Biochemist: The target is the uncharacterized protein RC0076 from Rickettsia conorii.

Target sequence: ANNDIIANKKVVKVEVSNEHLKTLNEASTLLISCVDFRLIDETDKLMKQLGLEDNFDKVSLPGASLALINDKYTYWGKTIEDTIEILQELHNIKQIVFLDHRECGAYKILIGQEQLNTKEKETAAHAAILNKARDIIKEKFPQLKVYTFLMGLDGVVEQIYEIPS

Starting binder: QLELTREEKKKVYYQQMMALAYELGVDVDDLSEEEKEDLVEEFVDNELSYDEMEEVIKKVKKKVEERLNQ

Modelled complex:
């Protein structure tokens, strides 16, 4: 059987939406999310609910916040930091949204399944890593606001809050 | 929203308790629901800083380790 999904597809033009947007050069937000194919649509829905439709750039790397802070694939963290730097110049971004998700393959590989084998342990790991990611951004880019979220495959979203100082 | 309700504060402190447990190597499933609730109430009532919560969780870690070694 032929399993080539793209073979013989002809692509010439897609429908363009929001033509005024194409004339702009600013976005308020950089979204940092996971590569997970199961949540592409839900991620856009969340950004719309946050009032950020058409107002964000994006980077997707395995594990989202974990991509910034992990010790194994350190190039991912540097890539994120360099991207933040460039987007401050190019688009004048003012804030970062980190979006982690549950049942994340990158967390299982880098943290280990035993640390994630209950919902409570999974939540604890994400909260800790989202906190570390926020701390890094606040240290290196103190002018940027940082928001941190955890989304389940069922679409339930939890915001992970910083303690007021 | 400029100020948090007590229930909103409990949610925030619960999340930070979970994060600190992970960082300090405490398995959150080794804490009963009552123990977790008591910790959150202590954190809220005393408005503990992150460093103060960390010290409390370190003491909890020692208690859990002693409990598991009996």
């Amino acid at each position: 059987a032929n399993n080539d999904i793209i073979a013989n597809k002809k692509v010439v033009k897609v429908e363009v939406s929001n033509e005024h947007l194409k004339t702009l050069n600013e976005a308020s937000t950089l979204l940092i999310s996971c590569v997970d194919f199961r949540l592409i649509d839900e991620t856009d829905k969340l950004m719309k609910q946050l009032g950020l439709e058409d107002n964000f750039d994006k980077v997707s790397l395995p594990g989202a916040s974990l991509a910034l802070i992990n010790d194994k694939y350190t190039y991912w963290g540097k890539t994120i930091e360099d991207t933040i730097e460039i987007l401050q110049e190019l688009h004048n971004i003012k804030q970062i949204v980190f979006l982690d998700h549950r049942e994340c393959g990158a967390y299982k590989i880098l943290i280990g399944q035993e640390q994630l084998n209950t919902k409570e342990k999974e939540t604890a790991a994400h909260a800790a890593i989202l906190n570390k990611a926020r701390d890094i951004i606040k240290e290196k880019f103190p002018q940027l606001k940082v928001y941190t979220f955890l989304m389940g495959l069922d679409g339930v979203v939890e915001q992970i809050y910083e303690i007021p100082s | 929203q400029l100020e948090l309700t007590r229930e909103e504060k409990k949610k925030v402190y619960y999340q930070q308790m979970m994060a600190l447990a992970y960082e300090l190597g405490v398995d959150v499933d080794d804490l009963s629901e009552e123990e977790k609730e008591d910790l959150v109430e202590e954190f809220v009532d005393n408005e503990l800083s992150y460093d103060e919560m960390e010290e409390v969780i370190k003491k909890v870690k020692k208690k859990v380790e002693e409990r598991l070694n009996q």

Structural biologist: Every structure and binding outcome here is predicted from a modeled interface rather than measured.

Biochemist: What does K10E+M18L do to the starting binder?

Structural biologist: It is predicted to bind better and becomes the baseline. In the binder's first helix, L18 keeps methionine's contacts with target E120 and A124 and adds T123, while position 10 has no steady contact either way. Branched leucine may fit this patch better, though the swaps aren't separated.

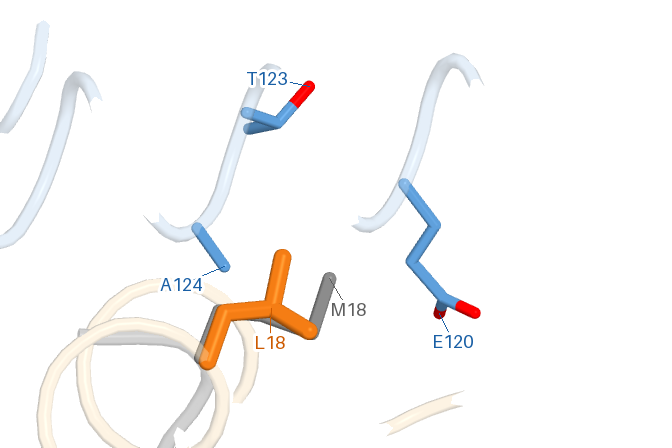
M18L beside target E120, T123 and A124, with the old side chain gray, the new one orange and target residues blue. Each close-up shows one of several predicted models, with close polar atoms joined by dashes; only those that persist from model to model count as bonds in the text.

Biochemist: What about L18I+A19T+A21F+N46D on top of that?

Structural biologist: That mutant is computed to be unfavorable. I18 keeps leucine's partners, but T19 loses target A127, and binder Q16 loses its hydrogen bond to the target's Y161 backbone. Threonine may crowd a spot that suits alanine. Positions 21 and 46 stay off the interface.

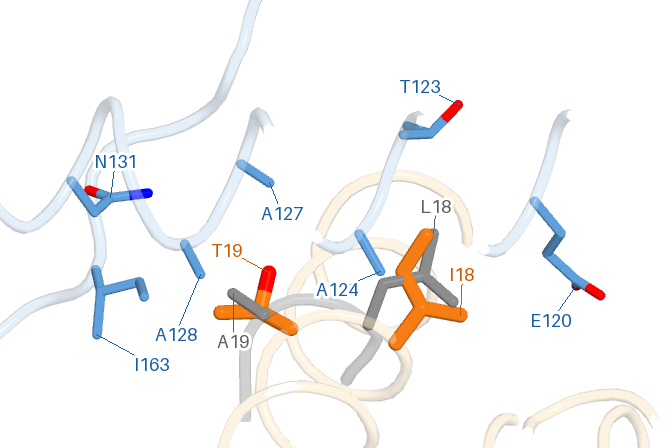
L18I+A19T near target E120, T123, A124, A127 and A128.

Biochemist: And V12P+A21L+E23I+D45N?

Structural biologist: This is computed to be favorable, so all four carry forward. P12 rests on target Y161 as valine did. I23 still meets target A128 but gives up a salt bridge with K132, and positions 21 and 45 make no lasting contact. The contacts don't explain the gain.

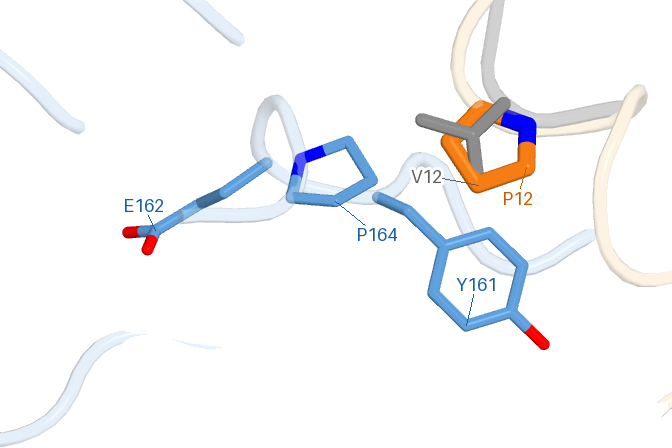
V12P beside target Y161, E162 and P164.

Biochemist: What if P12V+L21A reverses two of those?

Structural biologist: Predicted binding is about the same, and the baseline stays. V12 adds target I163, while binder Q16 loses its hydrogen bond to target N131. The earlier gain therefore probably owes more to E23I or D45N, perhaps because nonpolar isoleucine suits target A128.

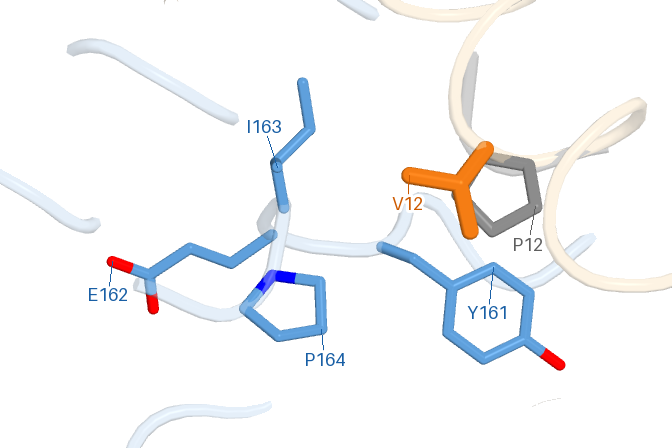
P12V beside target Y161, E162, I163 and P164.

Biochemist: How does Y22W+K36Y fare?

Structural biologist: It is predicted to bind far worse. W22 keeps tyrosine's contacts with target I111, A124, A125 and A128, and adds Q115. In the binder's second helix, Y36 replaces lysine's salt bridge to target E120 with a hydrogen bond. Lost charge or added bulk could be responsible.

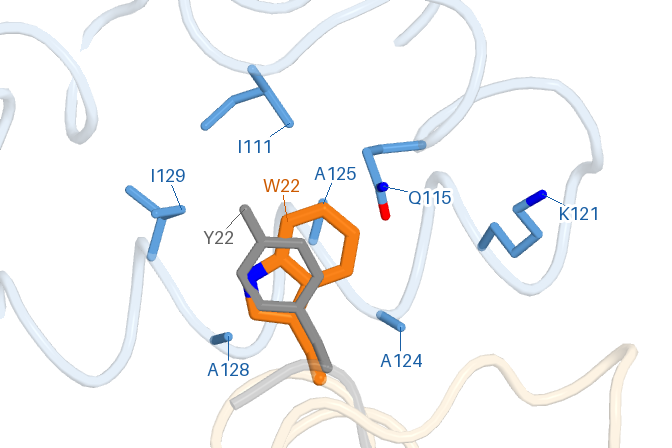
Y22W among target I111, Q115, A124, A125 and A128.

Biochemist: And K11A+K36L?

Structural biologist: The pair is computed to be strongly unfavorable. A11 no longer reaches target Y161, and L36 loses both packing and the salt bridge with target E120. Either lysine may matter, since each offers a long chain as well as a charge.

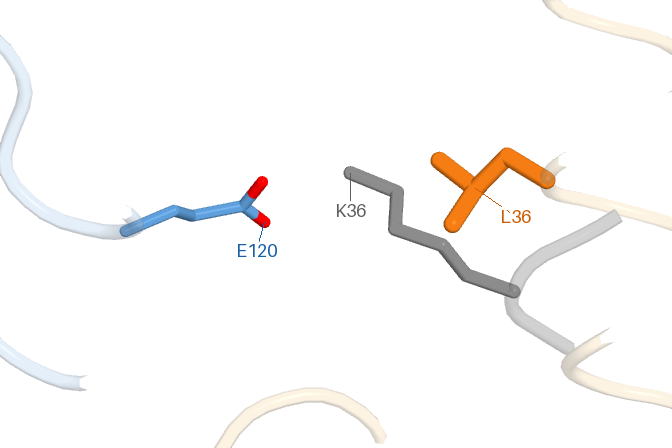
K36L near target E120.

Biochemist: What happens with L18M+D27N+K36L+K62E?

Structural biologist: Predicted binding is much worse. The binder shifts, M18 retains only target E120, and L36 again loses its partner. In the binder's loop, N27 trades a salt bridge with target K121 for a hydrogen bond to E114. Position 62 stays out of contact. Losing both bridges may loosen this side.

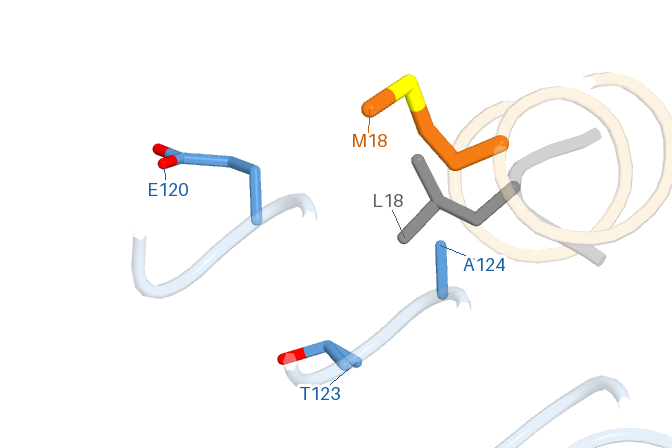
L18M beside target E120, T123 and A124.

Biochemist: What about Y22F+D27W?

Structural biologist: It is computed to be highly unfavorable. The swaps remove the hydroxyl from binder Y22 and the charge that paired with target K121. The mutant can't be placed reliably, so its contacts are unknown.

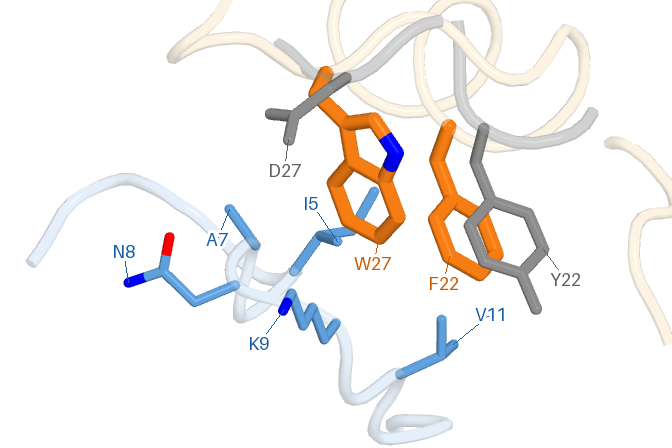
Y22F+D27W, with the old binder overlaid on the new pose, near target I5, A7, N8, K9 and V11.

Biochemist: And L18Y+K36N?

Structural biologist: This one is predicted to bind far worse. Y18 hydrogen-bonds to target E120 but leaves T123 and A124, while N36 loses the salt bridge. The binder shifts, possibly because the ring is too large for leucine's place.

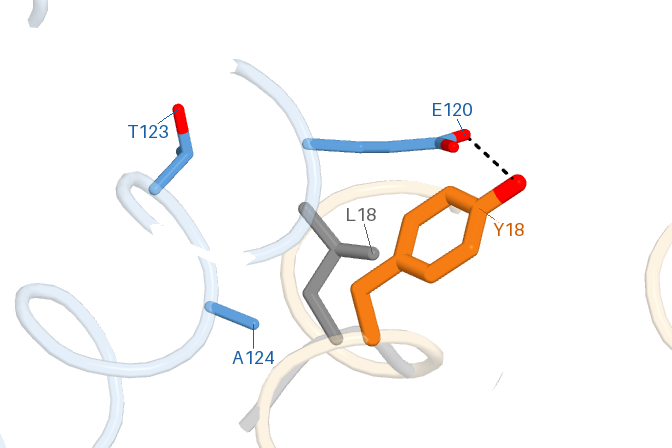
L18Y beside target E120, T123 and A124.

Biochemist: How about L18M+V28P?

Structural biologist: It is computed to be very unfavorable. In the baseline, loop residue V28 lies against target E120 and K121, next to the patch under binder L18. Proline might distort that loop, but there is no dependable pose to confirm it.

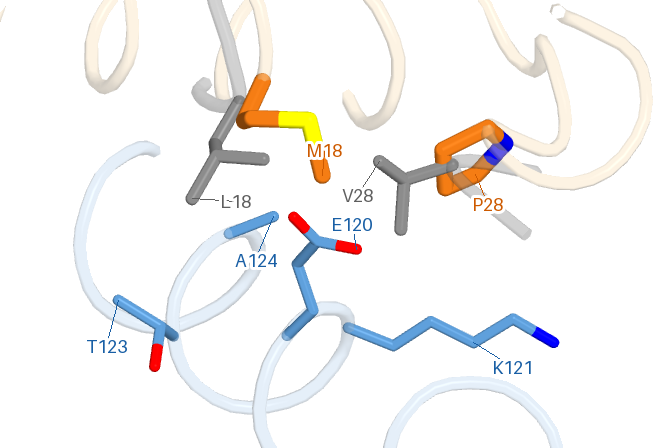
L18M+V28P near target E120, K121, T123 and A124.

Biochemist: What does Y13M+Q15W do?

Structural biologist: It is predicted to bind much worse, with its placement uncertain. In the baseline, Y13 touches target P164, and Q15 hydrogen-bonds to the target backbone at Q159 and Y161. Glutamine's amide both donates and accepts hydrogen bonds, a role tryptophan probably can't fill.

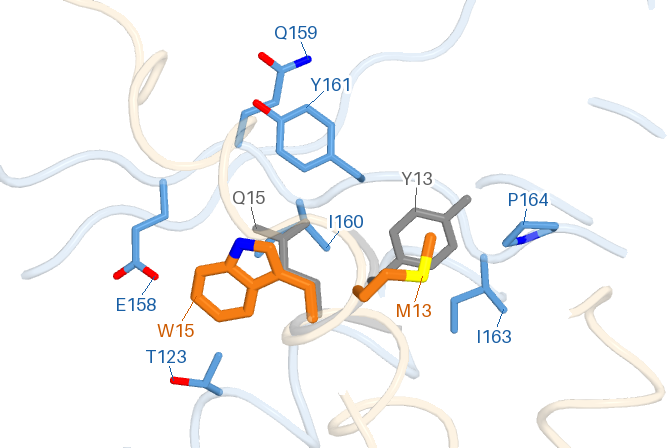
Y13M+Q15W near target Q159, I160, Y161, I163 and P164.

Biochemist: And D27N+L48M?

Structural biologist: This mutant is predicted to bind better and becomes the baseline. N27 only grazes target K121, but binder D29 takes over the salt bridge and no longer sits close to the like-charged target E120. M48, in a later loop, now brushes target I163, and binder S49 meets target S165. Less charge repulsion or extra packing could explain it. D27N also appeared in an unfavorable mutant, so its companions seem to matter.

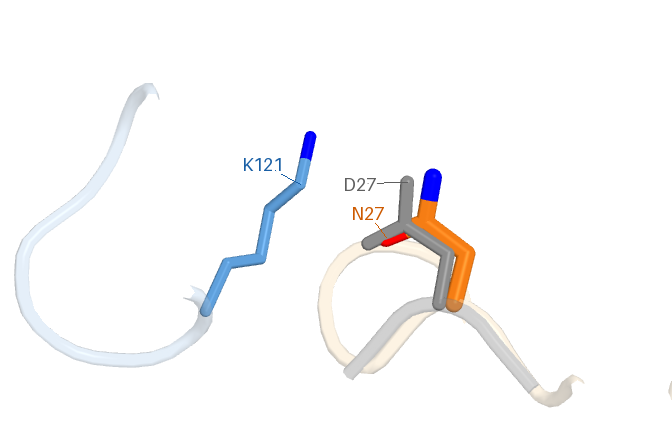
D27N beside target K121.

Biochemist: How does L18M+V28P do on this baseline?

Structural biologist: Again it is computed to be strongly unfavorable, and no trustworthy pose emerges. The revised loop apparently can't make up for changing both residues over the target's E120 patch.

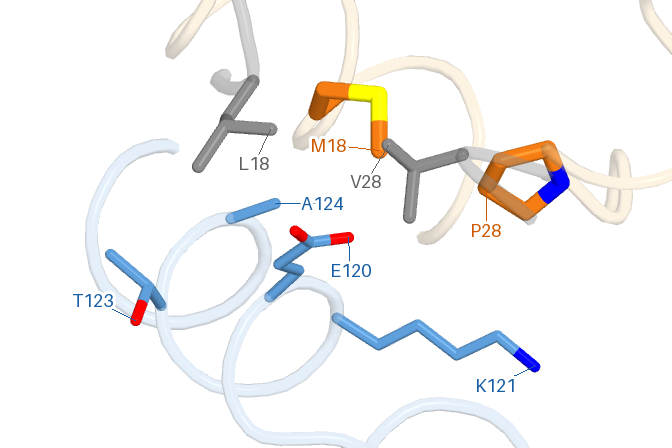
L18M+V28P beside target E120, K121, T123 and A124.

Biochemist: What about V28R+D51N?

Structural biologist: Predicted binding is far worse. V28 sat against target E120 and K121, and D51, in the binder's third helix, against target S165. Arginine might crowd or repel target K121, but the pose is too uncertain to tell.

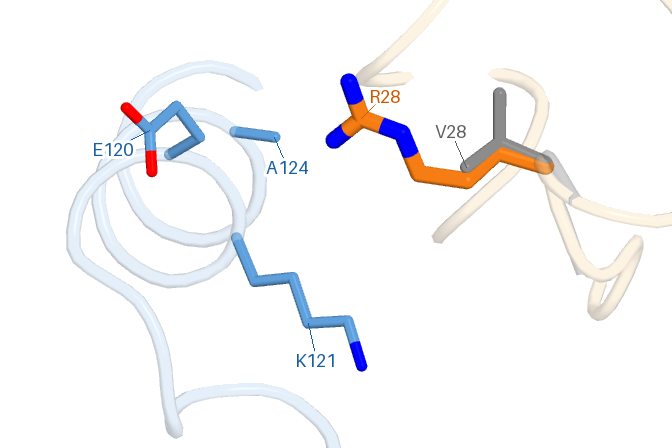
V28R, with the old binder overlaid on the new pose, near target E120, K121 and A124.

Biochemist: And V28N+K36S?

Structural biologist: That is computed to be very unfavorable. N28 exchanges valine's packing for a hydrogen bond to target E120, S36 loses the salt bridge, and the binder shifts. A neutral polar contact seems a poor substitute for what is lost.

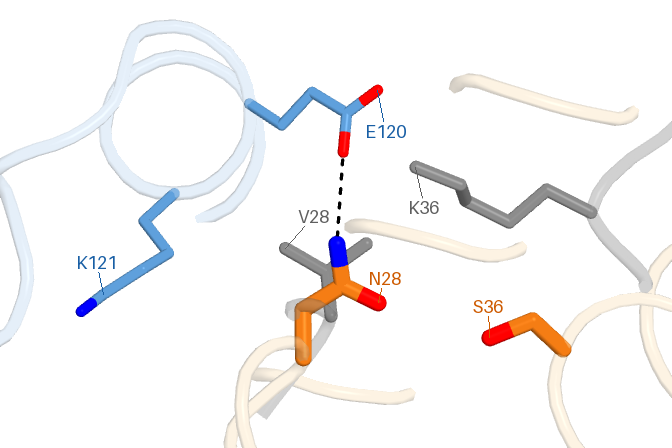
V28N+K36S near target E120 and K121.

Biochemist: What comes of A19W+K36H?

Structural biologist: It is predicted to bind far worse and has no reliable placement. Tryptophan probably can't fit where alanine met target A127 and A128, and histidine, shorter and mostly neutral, is unlikely to replace lysine against target E120.

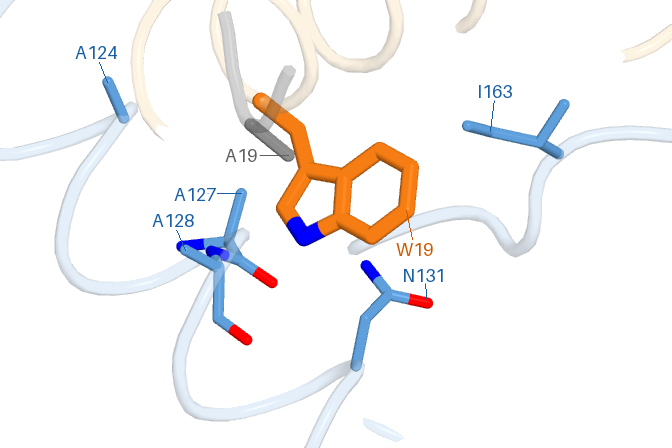
A19W among target A124, A127, A128, N131 and I163.

Biochemist: And A19V+V28P+M48P+S49T?

Structural biologist: The combination is computed to be highly unfavorable. V19 adds target I163, but binder Q16 loses its hydrogen bond to target N131. P28 loses target E120, and positions 48 and 49 leave the target. Crowding or stiffened loops could be at fault.

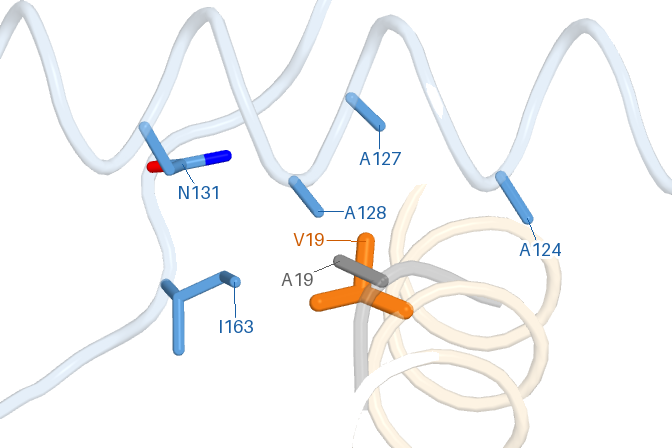
A19V among target A124, A127, A128, N131 and I163.

Biochemist: How about P12L+Y14F?

Structural biologist: It is predicted to bind much worse. L12 keeps target Y161 but trades I163 for P164. Lacking a hydroxyl, F14 loses the hydrogen bond to target E120 and hardly reaches it. That bond may be important, though neither swap is isolated.

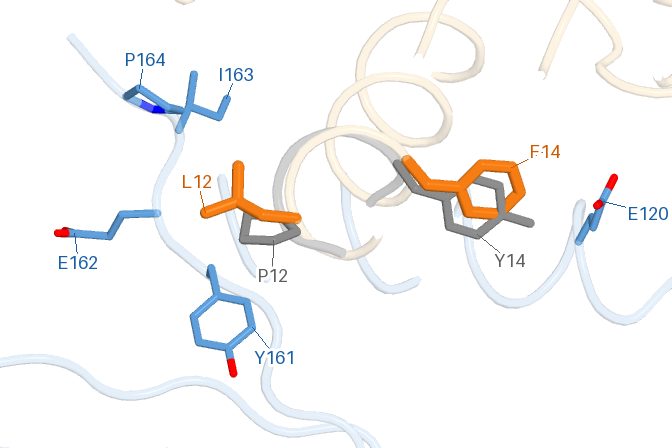
P12L+Y14F near target E120, Y161, I163 and P164.

Biochemist: Which design is best overall?

Structural biologist: The one carrying K10E+V12P+M18L+A21L+E23I+D27N+D45N+L48M, which is predicted to bind far better than the start.

Final binder: QLELTREEKEKPYYQQMLALLYILGVNVDDLSEEEKEDLVEEFVNNEMSYDEMEEVIKKVKKKVEERLNQ

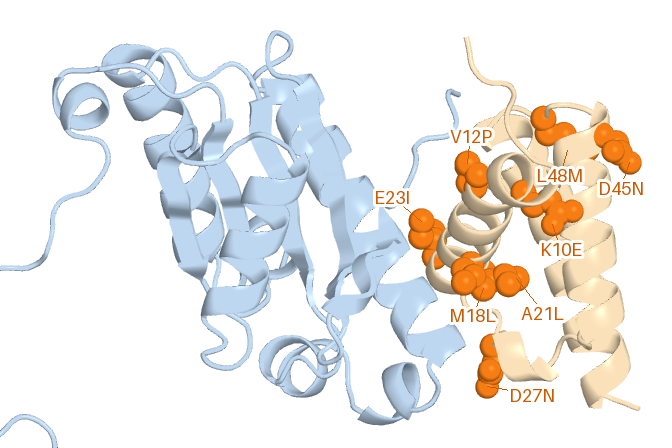
The final complex, with the target pale blue, the binder pale orange and side chains that differ from the start as orange spheres.

Biochemist: So what does this target want from a binder?

Structural biologist: The swaps came in groups, so individual preferences are inferred. The predictions favor a helix laid across the target's alanine-rich patch from A124 to A128, with leucine at binder position 18, a small alanine at 19, tyrosine at 22 and perhaps isoleucine at 23. The amides of binder Q15 and Q16 bond to the target's backbone around Y161 and to N131, while proline or valine at binder position 12 covers target Y161.

Around target E120 and K121, they favor the binder's Y14 hydroxyl, positive K36, compact nonpolar V28 and a loop acid that pairs with K121 while staying clear of E120. They argue against bulky rings at binder positions 15, 18 and 19, tryptophan at 22, proline or polar residues at 28, and giving up the charge at 36.